An arginine stands on the strands of the target, a cohesin domain-containing protein from a Gemmatimonadota bacterium, in a site that also offers acidic side chains, leucines and accessible loop backbone. The binder is a nanobody (VHH) of 115 residues. All structures and binding outcomes here are computed, and none has been checked by experiment.

Target sequence: MQRFVLLSLAASLSALTPVMAQSLELRAHQHSSGPVTAGIGDTVQIDVVARLDCLGVSGIDLHLSLPTSAFEVIDHSPEYAGIQPFSKGSLFDNVVTAYNGISDVPEVVAEDRTHFRYAALAGLGDSRVLKGDGLVASFEVVVQGTLNHAEVRIEDTPILETRLVLPDGTTERRFVSLNGIDVSTGLFLTAIEEGSWAQVKGAVD

Starting nanobody: EVQLVESGGGLVQAGESLRLSCAASGSISSADLVGWYRQPPGKQREGVAAIFSNGVIDYAESVKGRFAISKANAKNTVYLQMNSLRPEDTAVYYCKVWGPYYRYWGQGTQVTVSS

Predicted starting complex, target first:
């Protein structure tokens, strides 16, 4: 718990009680520490990184979304029917992958976003207790359109619940922090001296 | 919303068998996990058997070889065949369905095994 507790009396000081807090973060593969930018046709690899601290867990249910106009999600397992966006990370490598795919439930369709989901669950009687930081999964997207602040979002809504599963296999825990990423996409970006293909073509024509 | 109703519990003697059923009011074919859990008297709920969406079936170590889980998607029903029952199998048995957009538990059915 990152919040401070304030006592009401004048001699009371805020008690700073650091609390272990579970967080989930998207990280794009780039060499820059600045804003994430990508041109049309680029492939962006995005990692889903969890910080579990002292909390033992046995699974995760992960809901993501991204703007359909800006991105196409790459199928990592084209030998299977449908699209399997995720490659398994090491944090849950010994648990069952219960779901890897595009979400197709009409009730969640914001018409302009693609929803996709990864679920990993320990088997019954499994004594696996995962702690610490680690890679949950990775996925890749191809930039297919221009959008300022194309948000790749971790969803936690009443319909799309991103949750940890505790070792009893039944109790679910919310993340304290869910950190998506914004990607600026387009033909011309502020780092575009690296040259977008459309800019080069437009200059010749 | 899917409702889960367990049935088939009761009082039996050690060594006997019971078959539990869990009827779902809607489709369970897309579930990530369907399973049986139990809560022994004075203890926390524990997993018994599960079928995952990829077809993996798993059992708690204490019931392997004695219990068998199955499902009939056309009937939206999950079964637990419990053979060679022991007094330590005495518990309230719960059906669970975990899907992309739902987490459902049944209300439970009592199984009591007397020696």
């Amino acid at each position: 718990m990152q919040r401070f507790v304030l006592l009401s009396l004048a001699a009371s000081l805020s008690a700073l009680t650091p609390v272990m807090a579970q967080s989930l973060e998207l990280r794009a593969h780039q060499h820059s520490s600045g804003p994430v930018t990508a041109g049309i046709g680029d492939t962006v690899q995005i990692d889903v990184v969890a910080r579990l601290d002292c909390l033992g867990v046995s699974g995760i249910d992960l809901h993501l979304s991204l703007p359909t106009s800006a991105f196409e999600v790459i199928d990592h397992s084209p030998e299977y029917a449908g699209i399997q966006p995720f490659s398994k990370g090491s944090l849950f490598d010994n648990v069952v992958t219960a779901y890897n795919g595009i979400s197709d439930v009409p009730e969640v369709v914001a018409e302009d976003r693609t929803h996709f989901r990864y679920a990993a669950l320990a088997g019954l009687g499994d004594s696996r207790v995962l702690k610490g930081d680690g890679l949950v999964a990775s996925f890749e997207v191809v930039v297919q359109g221009t959008l300022n602040h194309a948000e790749v979002r971790i969803e936690d809504t009443p319909i799309l619940e991103t949750r940890l599963v505790l070792p009893d296999g039944t109790t679910e825990r919310r993340f304290v922090s869910l950190n998506g990423i914004d990607v600026s996409t387009g033909l011309f970006l502020t780092a575009i001296e690296e040259g977008s293909w459309a800019q080069v073509k437009g200059a010749v024509d | 919303e899917v409702q889960l109703v367990e049935s088939g519990g009761g009082l039996v003697q050690a060594g006997e068998s019971l078959r539990l059923s869990c009827a779902a009011s809607g489709s369970i074919s897309s579930a990530d996990l369907v399973g049986w859990y139990r809560q022994p008297p004075g203890k926390q709920r524990e997993g018994v058997a599960a079928i995952f969406s990829n077809g993996v079936i798993d059992y708690a170590e204490s019931v392997k070889g004695r219990f068998a889980i199955s499902k009939a998607n056309a009937k939206n029903t999950v079964y637990l065949q419990m053979n060679s029952l022991r007094p330590e199998d005495t518990a309230v048995y719960y059906c669970k369905v975990w899907g992309p957009y739902y987490r459902y538990w049944g209300q439970g059915t009592q199984v009591t095994v007397s020696s």

Numbering is sequential along each chain and follows no antibody scheme. In the starting model, binder D32 forms a salt bridge with that arginine, R117, and binder R103 pairs with target D61 and E172. Binder L33, F52 and W98 gather around target L121, while binder Y37, A50 and D58 meet target L124. Every swap is made in the nanobody and judged against the incumbent, the best design so far.

Trial 1 makes the CDR1 swap L33→T, and predicted affinity is compromised. The leucine rests against target L121, whereas the threonine variant cannot be placed reliably on the target. A shorter, more polar side chain may cover L121 less well, but no dependable structure confirms this. The starting design remains the incumbent.

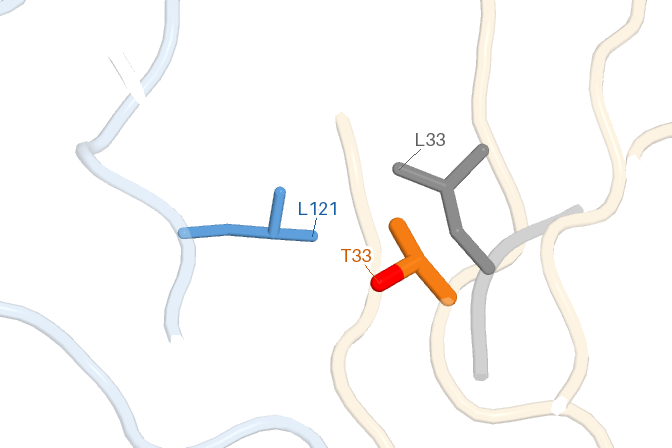
L33→T beside target L121, with the old side chain in gray, the new one in orange and the target in blue. In every panel, a dashed line is a polar contact in that particular model; only those that persist from model to model count as bonds in the text.

Trial 2 carries Y59→F in CDR2, and the modelled complex appears as stable as the incumbent. Tyrosine only grazes target L124, and phenylalanine has equally marginal contact with L124 and G125. The hydroxyl seems to matter little at this peripheral position, and the swap is not kept.

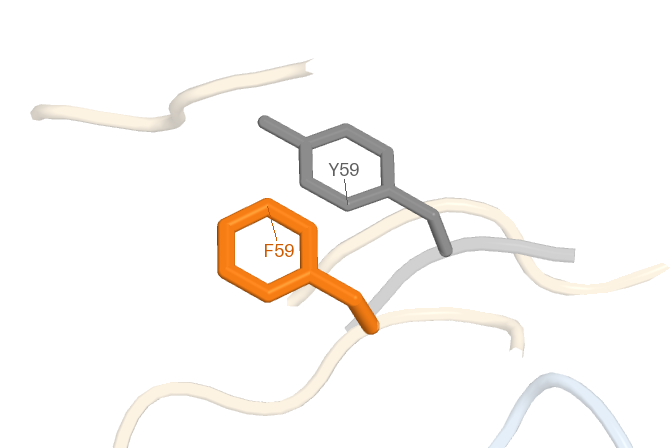
Y59→F, with no target residue near enough to be drawn.

In trial 3, Y101→I in CDR3 is expected to leave binding as is. Isoleucine preserves the tyrosine's packing with target V105 and I159 and adds L160. Nearby, the backbone of binder P100 hydrogen-bonds to target R117 and binder Y102 reaches target I159, but binder R103 comes close to target R163. Repulsion between these two arginines may offset the gains. The incumbent stays.

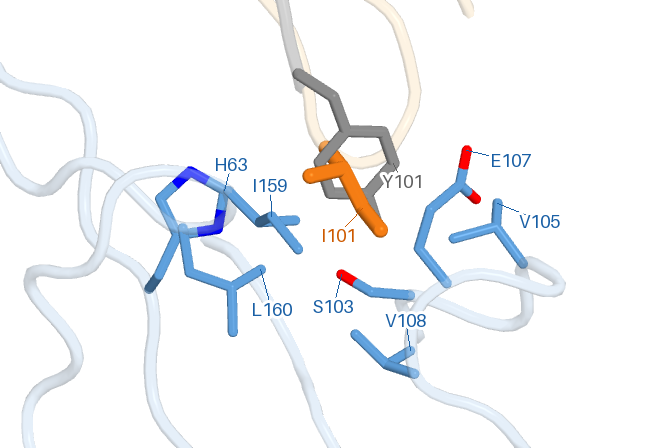
Y101→I among target H63, V105, E107, I159 and L160.

Trial 4 combines L33→Y in CDR1 with R103→Y in CDR3, and predicted target engagement is reduced. The swaps replace the leucine that lies on target L121 and remove the charge that pairs with target D61 and E172. No trustworthy arrangement of the complex emerges, and either change could be responsible. Both are dropped.

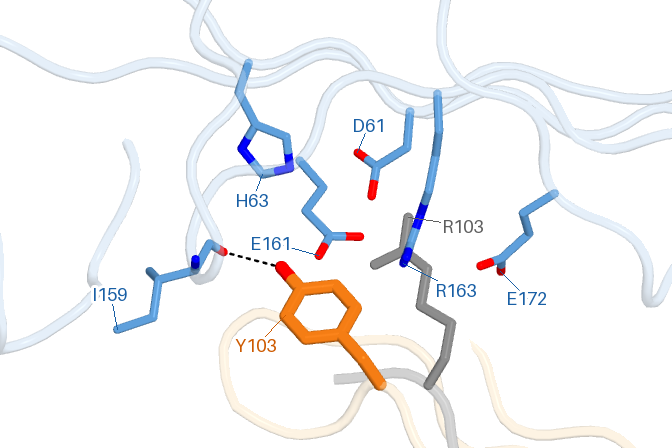
R103→Y with target D61, H63, I159, E161, R163 and E172.

Trial 5 introduces K96→P at the base of CDR3, and computed affinity is compromised. The lysine hydrogen-bonds to the backbone of target G169, while the placement of the proline variant is uncertain. Proline has no hydrogen-bond donor and restricts the main chain, so it may both remove that bond and distort the loop. K96 is retained.

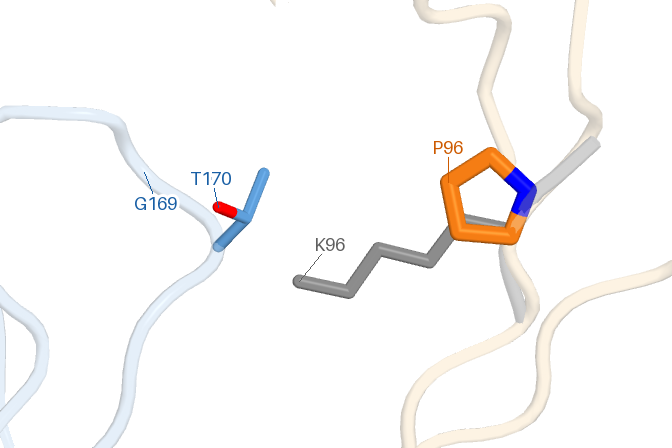
K96→P laid onto the earlier design's pose, near target G169 and T170.

Trial 6 carries S53→T in CDR2, and the predicted complex appears about as stable as the incumbent. Serine hydrogen-bonds to the backbone of target A98. Threonine also has a hydroxyl, but its model is too uncertain to show whether the bond survives, so contacts cannot explain the tie. The serine stays.

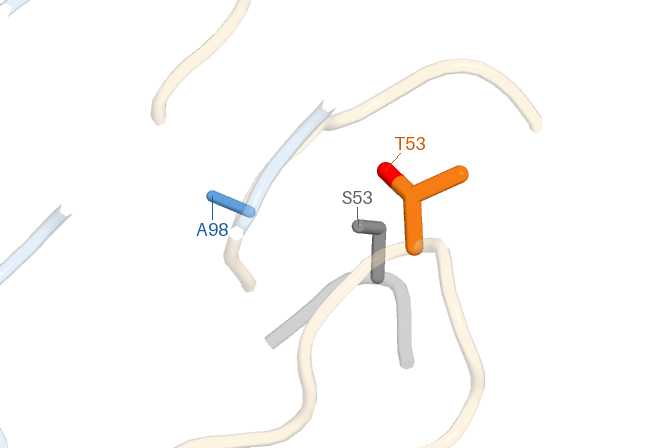
S53→T next to target A98.

In trial 7, the CDR3 swaps G99→S and Y101→L are together expected to weaken binding. In the incumbent, the glycine skims target R117 and the tyrosine lies against target V105 and I159. The variant has no reliable docked structure. The loop may need the flexibility of glycine, although neither swap is tested alone. The incumbent is unchanged.

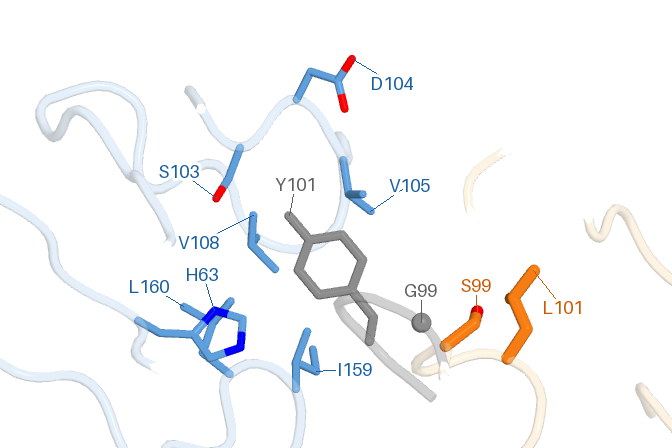
G99→S and Y101→L laid onto the earlier design's pose, with target H63, V105, I159 and L160.

Trial 8 makes A50→V in CDR2, and predicted target engagement is improved. Alanine and valine both contact target L124, so the partner is the same. The two extra methyl groups of valine plausibly fill the space beside this leucine and bury more nonpolar surface. The V50 design becomes the incumbent.

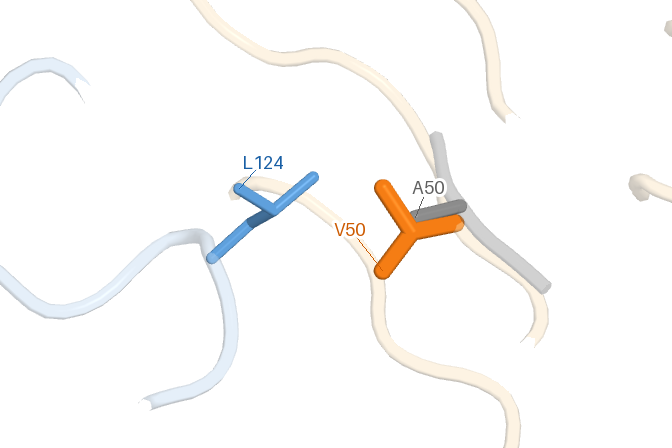
A50→V beside target L124.

Trial 9 introduces P100→Y in CDR3, and predicted affinity is essentially unaltered. Proline leans on target R117. Tyrosine keeps that contact, spreads over target H63, V105, I159 and L160, and hydrogen-bonds to the I159 backbone. The contacts do not explain why this broader footprint brings no advantage, and the swap is not carried forward.

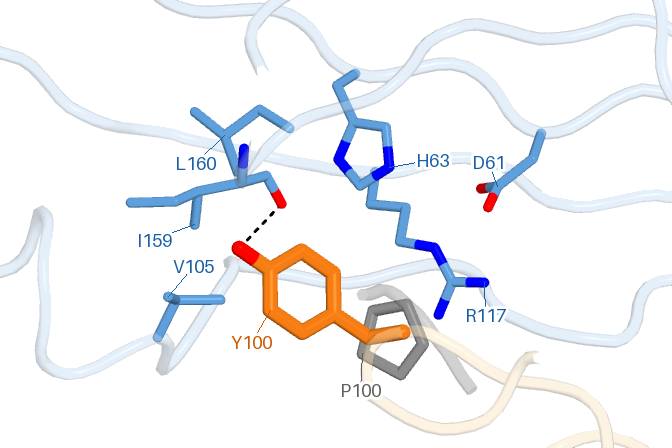
P100→Y among target D61, H63, V105, R117, I159 and L160.

Trial 10 carries P100→M and Y101→R in CDR3, and the modelled complex appears more stable than the incumbent. Methionine retains the proline's contact with target R117 and adds H63. Arginine exchanges the tyrosine's packing against target V105 for a salt bridge with E107. A flexible nonpolar chain on the strands and a positive charge by an acidic loop are both plausible contributors, and their shares cannot be separated. Both enter the incumbent alongside V50.

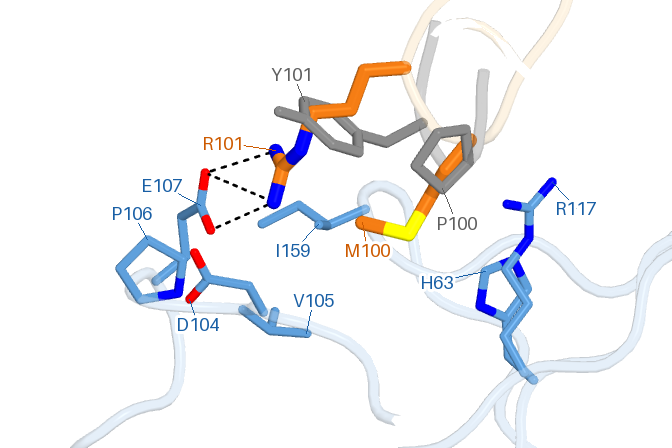
P100→M and Y101→R with target H63, D104, V105, E107 and R117.

In trial 11, D58→E in CDR2 is expected to improve binding greatly. Aspartate touches target G123 and hydrogen-bonds to the L124 backbone; glutamate reverses the roles, bonding to the G123 backbone and lying against L124. Binder Y37 also gains a hydrogen bond to the target G123 backbone, and binder V50 and F52 close in on that glycine. Binder L33 loses its packing with target L121, and binder S53 its bond to target A98. The added methylene apparently lets the nanobody settle more snugly around this loop, outweighing the losses. E58 joins the incumbent.

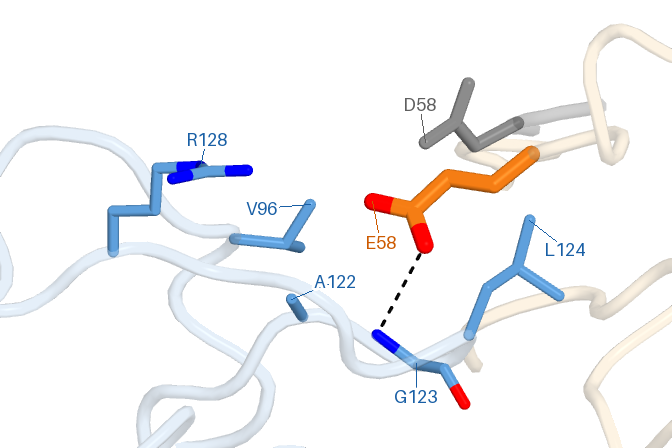
D58→E with target V96, A122, G123, L124 and R128.

Trial 12 makes F52→I in CDR2, and computed target engagement is reduced. The ring spans target V96, A98, L121 and G123, whereas isoleucine reaches only V96 and A98. Binder Y37 and V50 also lose their hold on target G123. New contacts, including those of binder D32 and L33 with target A98, do not compensate, which suggests that the broad ring helps seat strand and loop together. F52 stays.

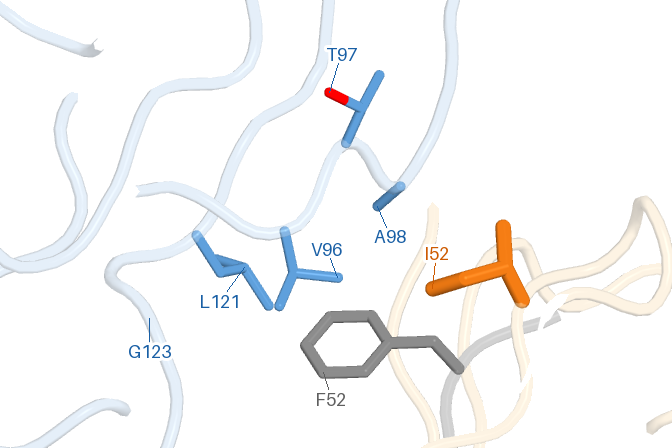
F52→I with target V96, T97, A98, L121 and G123.

Trial 13 introduces R103→V in CDR3, and predicted affinity is compromised. The salt bridges to target D61 and E172 disappear, and valine scarcely reaches E172. Elsewhere, binder E58 gains a salt bridge with target R128, and binder W98 and G99 engage target R163. These additions seem insufficient to replace a long, positive side chain at the acidic pair, and the arginine is kept.

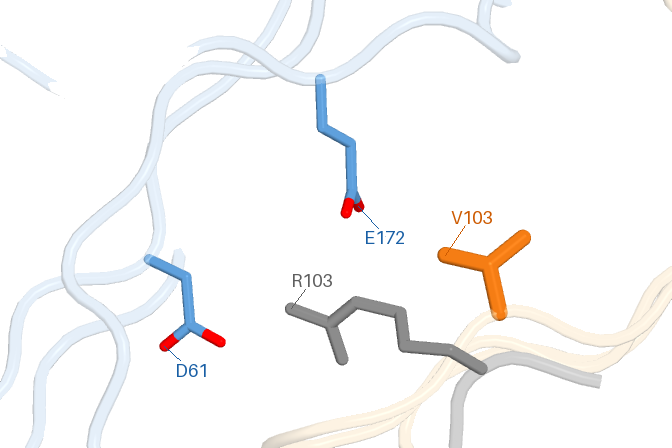
R103→V beside target D61 and E172.

Trial 14 carries N54→I in CDR2, and the computed complex appears as stable as the incumbent. Asparagine brushes target V96 and T97, while isoleucine makes fuller contact with V96. This extra nonpolar contact is probably too peripheral to matter, and the swap is not adopted.

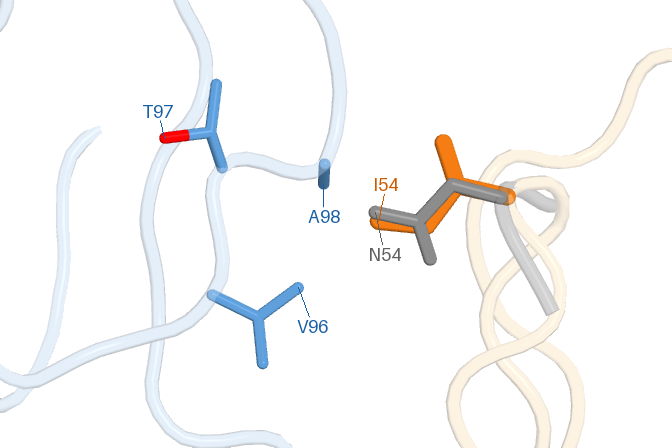
N54→I near target V96, T97 and A98.

In trial 15, D32→R in CDR1 is expected to weaken binding severely. Aspartate sits against target Y99 and forms the salt bridge with R117. The arginine variant yields no credible placement, but the likely cause is charge reversal, which would put a bulky positive group opposite the target's own arginine. D32 is retained.

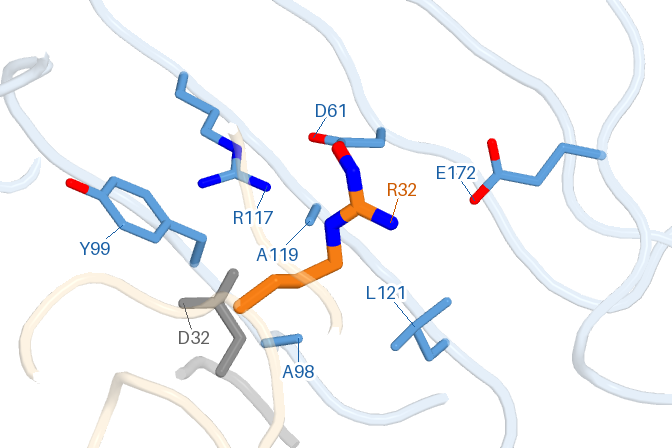
D32→R among target D61, A98, Y99, R117 and L121.

Trial 16 makes L33→W in CDR1, and modelled target engagement is reduced. In the incumbent, leucine has only glancing contact with target L121 and G123. Tryptophan presses against target A98, L121 and V165, and binder S53 regains its bond to A98. However, binder Y37 shifts its hydrogen bond from target G123 to G169, binder V50 leaves G123, and binder D32 approaches the like-charged target D61. The large ring may gain its contacts by displacing its neighbours. The leucine stays.

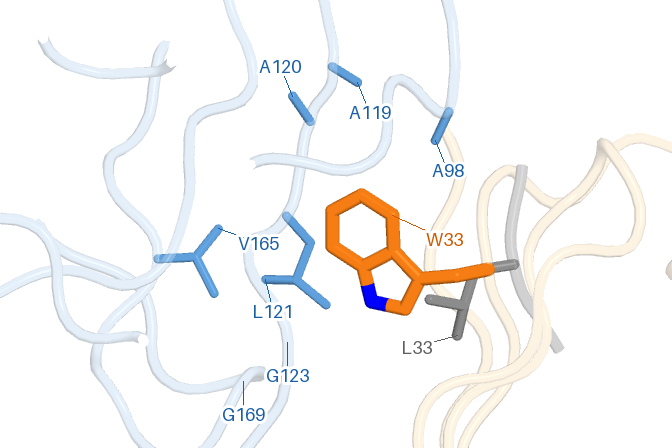
L33→W with target A98, L121, G123, V165 and G169.

Trial 17 introduces E58→Q in CDR2, and predicted affinity is heavily compromised. Glutamine still lies against target L124, but its backbone hydrogen bond moves from G123 to L124. Binder V50 loses target G123 and binder S53 regains target A98, much as in the design with aspartate at 58. Since aspartate has the charge and glutamine the length, the favored arrangement seems to require both. E58 is kept.

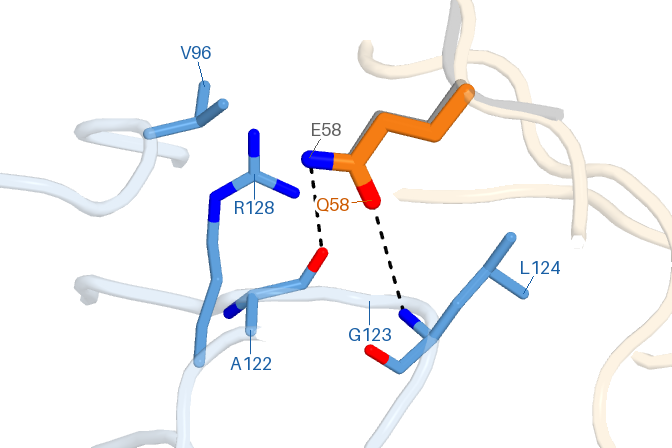
E58→Q with target V96, A122, G123, L124 and R128.

The best design overall is the incumbent from trial 11. It carries A50→V, D58→E, P100→M and Y101→R, has a confidently modelled interface, and is predicted to bind far better than the starting nanobody.

Final nanobody: EVQLVESGGGLVQAGESLRLSCAASGSISSADLVGWYRQPPGKQREGVAVIFSNGVIEYAESVKGRFAISKANAKNTVYLQMNSLRPEDTAVYYCKVWGMRYRYWGQGTQVTVSS

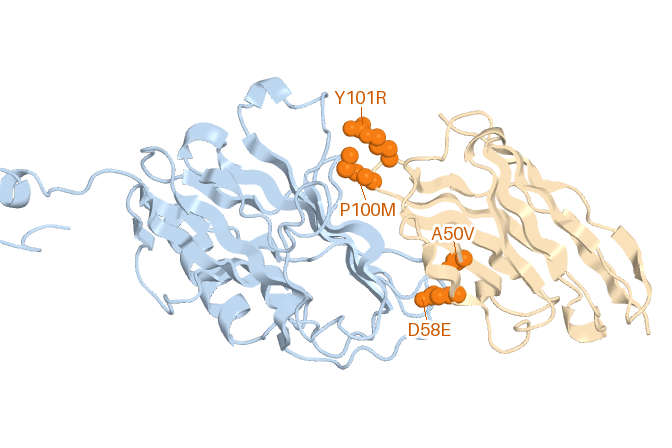
The whole final complex, with the target in pale blue, the binder in pale orange and the side chains that differ from the start as orange spheres.

The predictions favor a binder that fits closely around the target loop at G123 and L124. This calls for glutamate at binder position 58, valine over alanine at 50 and a phenylalanine ring at 52, with framework Y37 bonding to the loop backbone. They also favor complementary charges: binder D32 opposite target R117, and binder R103 opposite target D61 and E172. In CDR3, M100 against target H63 and R117 and R101 by target D104 and E107 are supported as a pair. Binder K96 holds the backbone of target G169, and binder W98, which is never varied, covers target D61, A119 and L121.

The changes most strongly disfavored by the predictions are arginine at binder position 32 and glutamine at 58. Also best avoided are valine at 103, isoleucine at 52, proline at 96, the pairing of serine at 99 with leucine at 101, and either threonine or tryptophan in place of leucine at 33. Extra packing from isoleucine at 54 or 101, or tyrosine at 100, brings no predicted gain; side chains whose length and charge match their partners appear to count for more.